Mutating a minibinder against the bacterial UPF0301 protein H6739_13985

The starting design was a helical minibinder of 66 residues, modelled against the bacterial UPF0301 protein H6739_13985. All structures and changes in binding described here were computed from predicted interfaces, not measured.

Target, possibly one domain of the protein: MDPGILIASPQMRDPNFEGTIVLLCHHDADGALGLVVNRETSITLADVLEQLSMDATDTDTAHPVLWGGPVEQGAGLLIFDGSVDEATGWNLPHDIAVSASREQLQQILSDGMRHVLCLGYAGWGPGQLDQEIETGSWLYTEIDRDLIFEEPVDSRYDRALASLGLTSSLVWMTPINE

Starting design: SLSPEERIERAVRRLLEKAREKGPARAATYLLIWLGSPEGLSLFPSPEERRAFRDEMRERIREAAR

Predicted structure:
Amino acid sequence: MDPGILIASPQMRDPNFEGTIVLLCHHDADGALGLVVNRETSITLADVLEQLSMDATDTDTAHPVLWGGPVEQGAGLLIFDGSVDEATGWNLPHDIAVSASREQLQQILSDGMRHVLCLGYAGWGPGQLDQEIETGSWLYTEIDRDLIFEEPVDSRYDRALASLGLTSSLVWMTPINE
Amino acid sequence: SLSPEERIERAVRRLLEKAREKGPARAATYLLIWLGSPEGLSLFPSPEERRAFRDEMRERIREAAR
Repeated sequence: MDPGILIASPQMRDPNFEGTIVLLCHHDADGALGLVVNRETSITLADVLEQLSMDATDTDTAHPVLWGGPVEQGAGLLIFDGSVDEATGWNLPHDIAVSASREQLQQILSDGMRHVLCLGYAGWGPGQLDQEIETGSWLYTEIDRDLIFEEPVDSRYDRALASLGLTSSLVWMTPINE
Repeated sequence: SLSPEERIERAVRRLLEKAREKGPARAATYLLIWLGSPEGLSLFPSPEERRAFRDEMRERIREAAR
């Protein structure tokens, strides 16, 4: 499956993923990795920058960074416009990149470029994501740059549904299989 | 205290244990995150060196995870 946006269906009952959308960064026979992009932490970008002794140019640092998922919650993963060295990140469709590199974070902040910082990630084992899609736990849509970088966090879920011609009321009318 | 070689060996040991316990994708992601950390950037300062190490470790991760 190509990189894209996963949308948790209403039947998703895992507290980690209920009501989430996930930027799918990688998916192959060994498993998958994604970043939740609509759930905030209590940690601000300013807190992260202070811990890393970094400065930022023309960036609001008072906002919360995002919770990217339950795995490695101390690890920062940066979403931005452009490309990245594949040893420390992923190049996604629509000129979006994801990086774990501390050097990339410093460069993006120094250049004042728009970005999204996530702490932690969502992981799937071999065949797991394929099975969850087949059982209807996730909807899939293409990457939308404005959804990731411009849409307010609380409205990203509905915007992702709208890209499929759906609303949350139509999704809620689907039978619940618990 | 530890030499660069000893730090790399320790990191490889942890990586292969992650592969055995959590599977190949989790270990590959751990490697990517570690290579982007201050320690990984210090030990493999060029992108070419990081990519070469990643490629070497990919096969070892898959073997350990089987």

Binder helix 2 lay across the target's strands and loops, with Thr29, Leu32 and Ile33 covering a patch that included target Leu33, Trp90 and Tyr121. Helix 3 met the target helix bearing Arg102 and Glu103. Arginines on helix 4 paired with target Asp30 and Asp85, and Lys18 on helix 1 paired with target Glu72. Each design was made from the best one so far, called the template, and compared with it.

1. In p.Pro24Ala+p.Ala25Glu, the mutated helix 2 residues had rested on target Asp30 and Gly31, respectively. The variant behaved in the prediction as a severely compromised binder. No reliable pose emerged. A glutamate near target Asp28 and Asp30 may have been repelled, although losing the rigid proline could also have mattered.

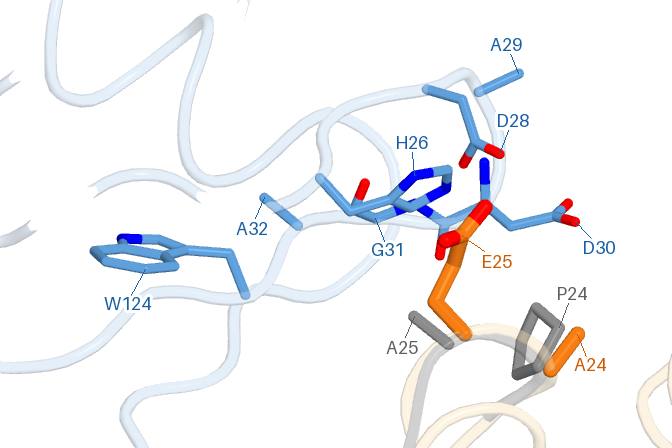
Mutations p.Pro24Ala+p.Ala25Glu are overlaid on the template pose, with old side chains gray, new ones orange, and target residues including Asp28, Asp30 and Gly31 blue. Dashes in these pictures mark polar contacts in a single prediction; the text counts only contacts that most of the models share.

2. Design p.Leu35Glu+p.Arg50Glu replaced a leucine that grazed target Ala87 and Thr88 and an arginine salt-bridged to target Asp85. Swapping in the glutamates was predicted to leave a far weaker binder. It could not be placed with confidence, plausibly because negative charge now faced an acidic loop.

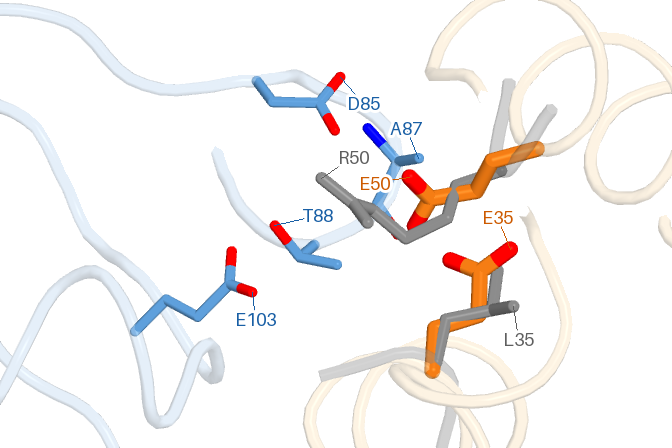
Mutations p.Leu35Glu+p.Arg50Glu are overlaid on the template pose near target Asp85, Ala87 and Thr88.

3. Mutation p.Arg26Ile altered a helix 2 residue lying against target Val71 and Tyr121. When it was introduced, the modelled complex was weaker. Isoleucine touched Val71 but not Tyr121, while binder Arg54 gained contact with target Glu86. The short, branched side chain probably covered this surface less well.

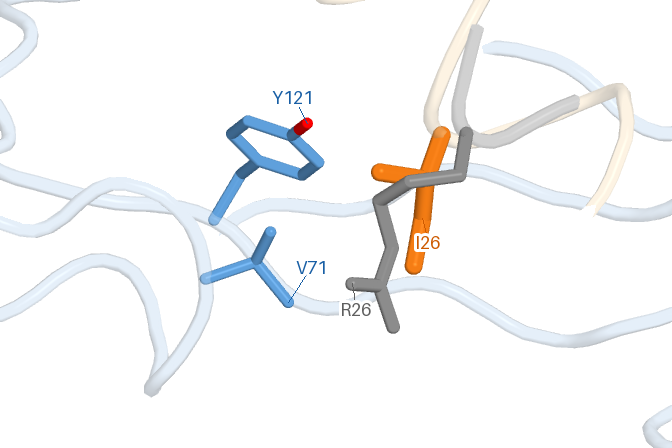
Mutation p.Arg26Ile is shown with target Val71 and Tyr121.

4. In p.Pro38Met+p.Arg54Glu, the proline had leaned on target Arg102, and the arginine had touched target Ala87 and hydrogen-bonded to the Glu86 backbone. As for predicted binding, this design ended up worse. It adopted a different pose, in which Met38 had no steady partner and Glu54 hydrogen-bonded to target Gln73. Losing either original contact might have prompted the move.

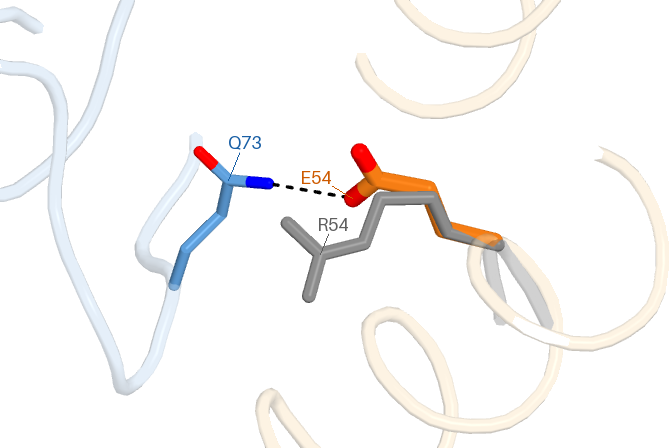
Mutation p.Arg54Glu is shown near target Gln73, with the old binder laid onto the new pose.

5. Mutation p.Arg26Lys kept the positive charge of the arginine beside target Val71 and Tyr121. With this change, the complex was expected to form far less readily. No dependable pose was found. Arginine's flat guanidinium group may have mattered more than its charge, but the contacts did not explain why lysine fared worse than isoleucine.

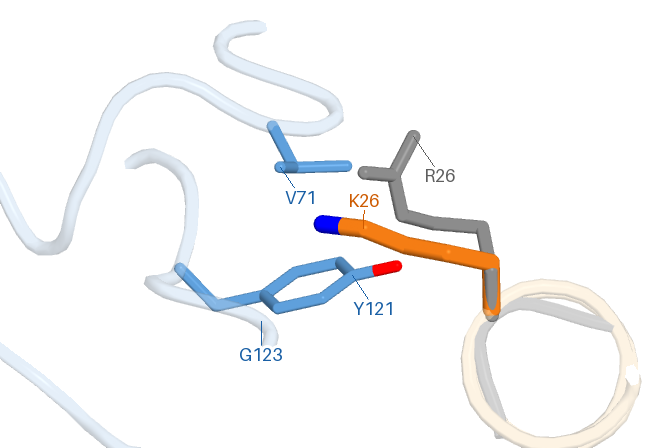
Mutation p.Arg26Lys is overlaid on the template pose beside target Val71, Tyr121 and Gly123.

6. Mutation p.Thr29Lys replaced a helix 2 threonine nestled against target Leu33 and Tyr121. The variant was predicted to bind about as well as the template and was not kept. In a changed pose, Lys29 lay against target Trp90 and hydrogen-bonded to the backbone of Glu86 and Gly89. The new contacts apparently offset those lost.

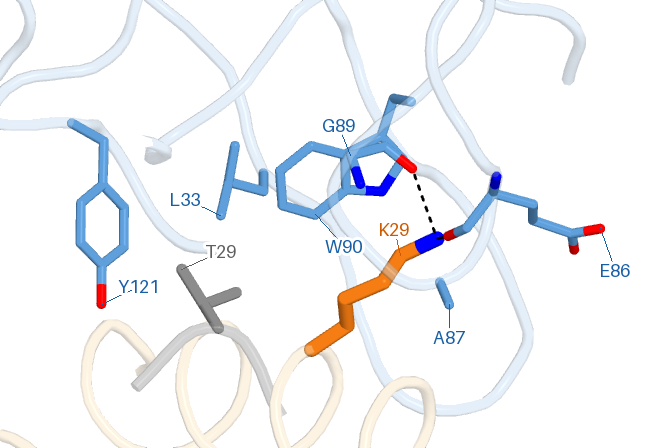
Mutation p.Thr29Lys is shown with target Leu33, Glu86, Gly89, Trp90 and Tyr121.

7. Mutation p.Gly36Ser added a side chain where the backbone of helix 2 hydrogen-bonded to that of target Arg102. Swapping in serine left a weaker predicted binder. Ser36 touched target Thr88 and Ala100, but the hydrogen bond disappeared, as did the contacts of binder Ile33 with target Tyr121 and binder Leu41 with target Glu103. Despite some gains elsewhere, even a small side chain seemed to obstruct the close approach that glycine allowed.

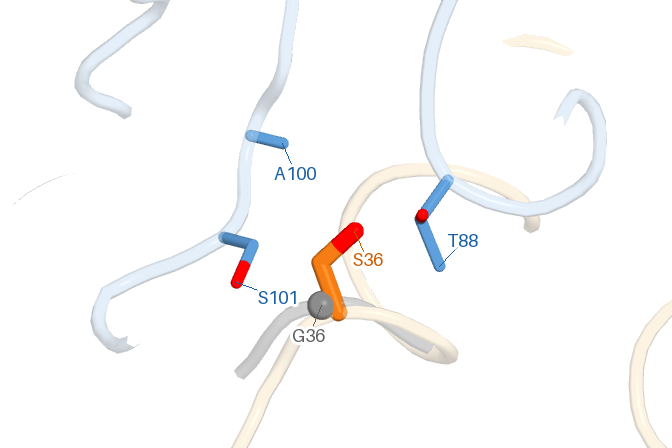
Mutation p.Gly36Ser is shown with target Thr88, Ala100 and Ser101.

8. Design p.Arg50Lys+p.Arg62Ser changed helix 4 arginines that formed salt bridges with target Asp85 and Asp30, respectively. When both mutations were introduced, the computed complex was much weaker. Its geometry was uncertain. Serine could not form a salt bridge and lysine may have imitated arginine poorly, but their effects were not separable.

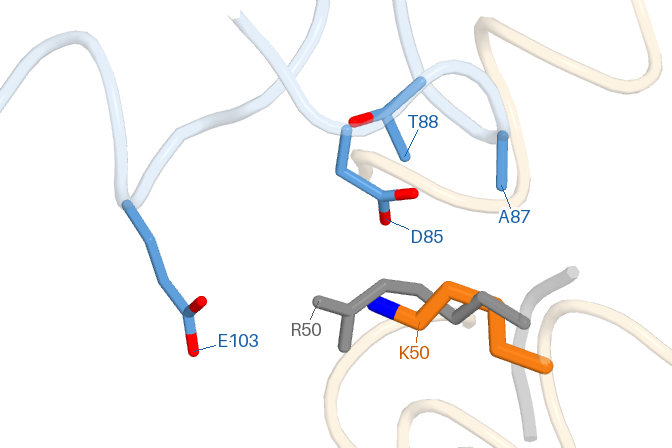
Mutation p.Arg50Lys is overlaid on the template pose near target Asp85, Ala87 and Thr88.

9. In p.Ala25Arg+p.Leu41Asn, the alanine had touched target Gly31, and the helix 3 leucine had touched target Glu103. As for this pair, the binder ended up with far worse predicted binding. No convincing pose remained. A charged residue may have suited position 25 poorly, or polar asparagine may have sacrificed useful packing.

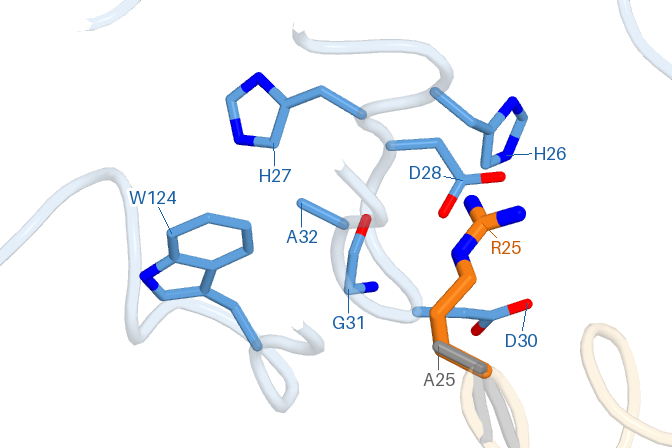
Mutation p.Ala25Arg is overlaid on the template pose near target His26, Asp30, Gly31 and Trp124.

10. Design p.Leu32Met+p.Pro47Ile changed a leucine seated on target Ala87 through Trp90 and a helix 4 proline that only brushed target Asp85. With both mutations, the complex was predicted to form much less readily. The binder had no clear placement. Methionine's longer reach or the loss of proline's backbone constraint could have been responsible.

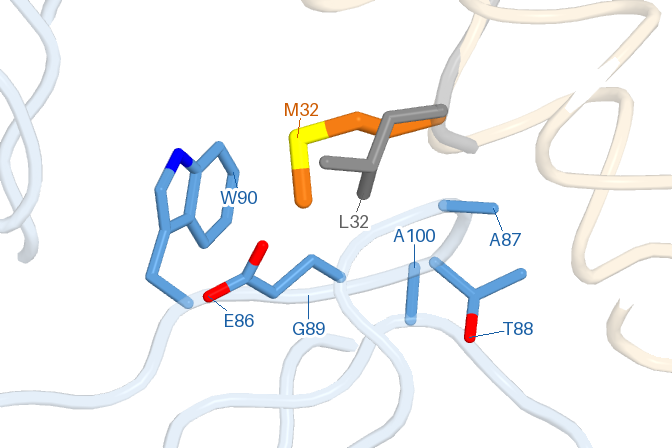
Mutation p.Leu32Met is overlaid on the template pose beside target Ala87, Thr88, Gly89 and Trp90.

11. Design p.Arg50Leu+p.Arg54Val replaced arginines that engaged the target loop from Asp85 to Ala87. The variant behaved as a badly compromised binder in the calculation. No trustworthy pose emerged, probably because hydrocarbon side chains could supply neither the salt bridge nor the hydrogen bond to the loop's backbone.

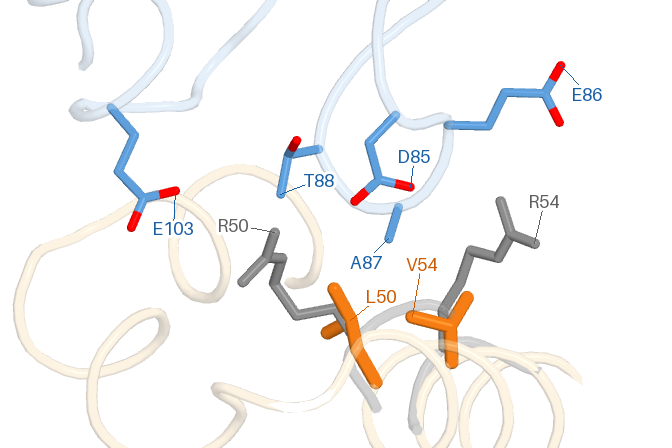
Mutations p.Arg50Leu+p.Arg54Val are overlaid on the template pose near target Asp85, Glu86 and Ala87.

12. Mutation p.Pro47Leu changed only the proline that skimmed target Asp85. Swapping in leucine was predicted to leave a far weaker binder. The pose was unresolved, and so marginal a contact did not explain the loss. Together with design 10, this suggested that proline helped shape the binder itself.

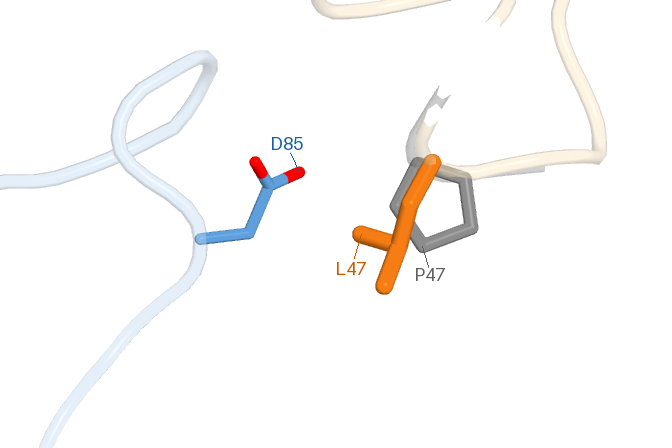
Mutation p.Pro47Leu is overlaid on the template pose beside target Asp85.

13. Mutation p.Pro38Asp replaced the helix 3 proline resting on target Arg102. When it was introduced, the predicted complex was tighter, and this design became the template. Asp38 preserved the packing and added a salt bridge to Arg102. Complementary charge, which the methionine of design 4 lacked, was the likely reason.

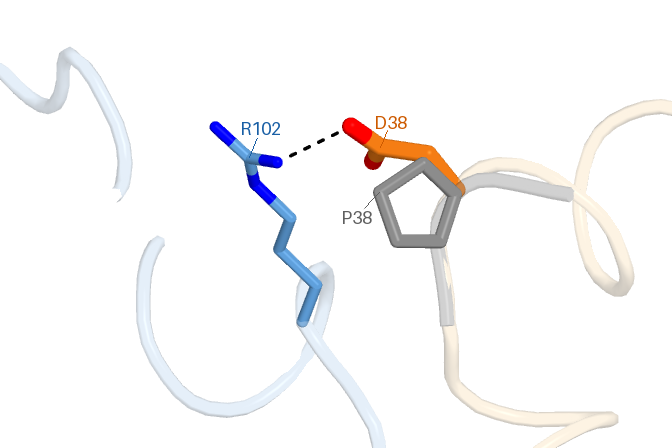
Mutation p.Pro38Asp is shown with target Arg102.

14. In p.Ala25Met+p.Leu32Val, the template's alanine had touched target Gly31, and its leucine target Thr88, Gly89 and Trp90. As for modelled binding, the design ended up better, and both mutations joined Asp38 in the template. Met25 spread over target His26, Asp30, Gly31 and Ala32, while Val32 met target Ala87, Thr88 and Trp90. Binder Thr29 also reached Trp90. Uncharged methionine may have filled spare room while valine let the helix settle, but neither was tested alone.

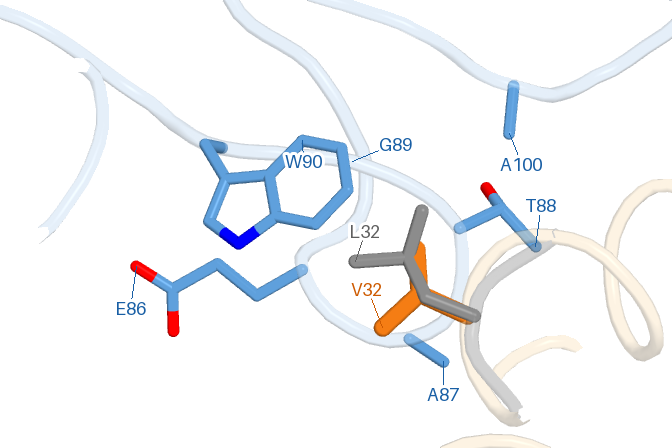
Mutation p.Leu32Val is shown with target Ala87, Thr88, Gly89 and Trp90.

15. Design p.Arg26Tyr+p.Leu41Val changed an arginine that now touched only target Val71 and the leucine beside target Glu103. With these mutations, the complex was expected to form about as readily, so the template stood. Both contacts survived, and Tyr26 hydrogen-bonded to target Glu72, but the salt bridges from binder Lys18 to Glu72 and binder Arg50 to target Asp85 were lost. The flat ring may have stood in for guanidinium, with gains and losses roughly cancelling.

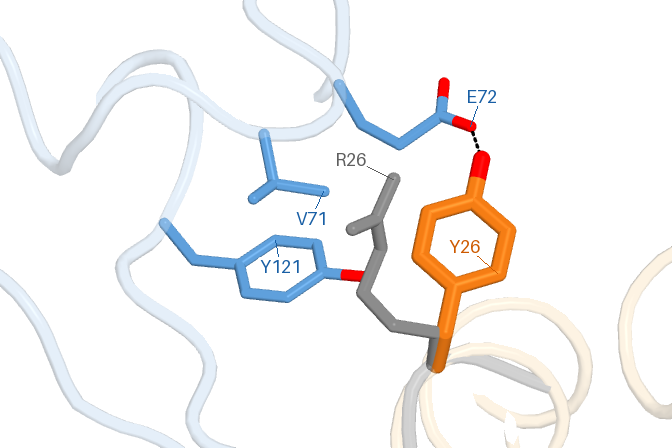
Mutation p.Arg26Tyr is shown with target Val71, Glu72 and Tyr121.

16. In p.Thr29Ala+p.Tyr30Lys, the threonine had contacted target Leu33, Trp90 and Tyr121, while the tyrosine had hardly reached target Glu72. The variant behaved as an improved binder in the prediction and became the template. Ala29 retained only Tyr121, and Lys30 took over the Glu72 salt bridge from binder Lys18. Binder Ile33 gained contact with Glu72 and lost target Ala100. A better-placed charge pair may have helped, although the smaller residue at 29 could also have contributed.

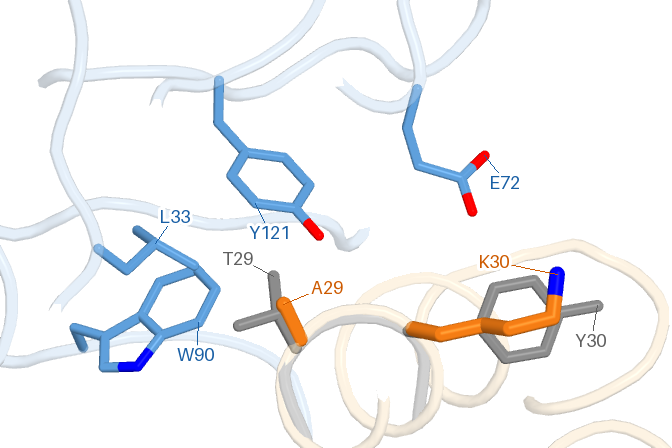
Mutations p.Thr29Ala+p.Tyr30Lys are shown with target Leu33, Glu72, Trp90 and Tyr121.

The best design overall was design 16, which carried p.Ala25Met+p.Thr29Ala+p.Tyr30Lys+p.Leu32Val+p.Pro38Asp. Its interface was modelled with confidence, and its predicted binding was far better than that of the starting design.

Final design: SLSPEERIERAVRRLLEKAREKGPMRAAAKLVIWLGSDEGLSLFPSPEERRAFRDEMRERIREAAR

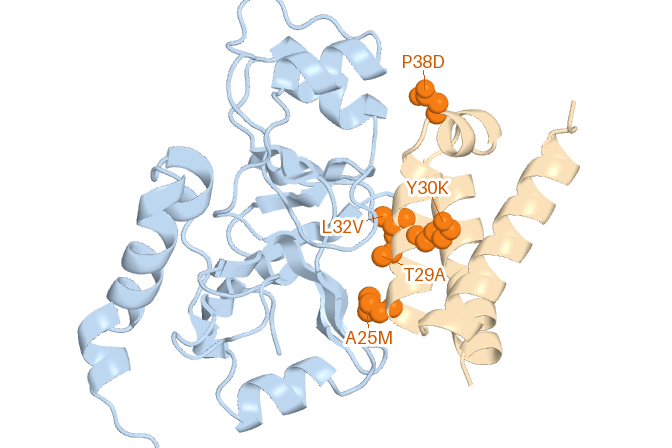
The whole final complex is shown with the target pale blue, the binder pale orange, and side chains that differ from the start as orange spheres.

Against this target, the predictions favored a close-fitting helix 2 supported by complementary charges. On that helix, they preferred methionine at 25 together with valine at 32, and alanine at 29 together with lysine at 30, facing target Glu72. Binder position 26 suited a long side chain with a flat end, and position 36 suited glycine. Ile33, never mutated, supplied hydrophobic contact with target Ala75 and Tyr121. Beyond helix 2, the predictions favored aspartate at 38 opposite target Arg102, a nonpolar residue at 41, proline at 47, and arginines at 50, 54 and 62 facing the target's acidic loops. They disfavored isoleucine or lysine at 26, serine at 36 and leucine at 47. On the less certain evidence of paired mutations, they also argued against placing a charge at 25 or removing the helix 4 arginines.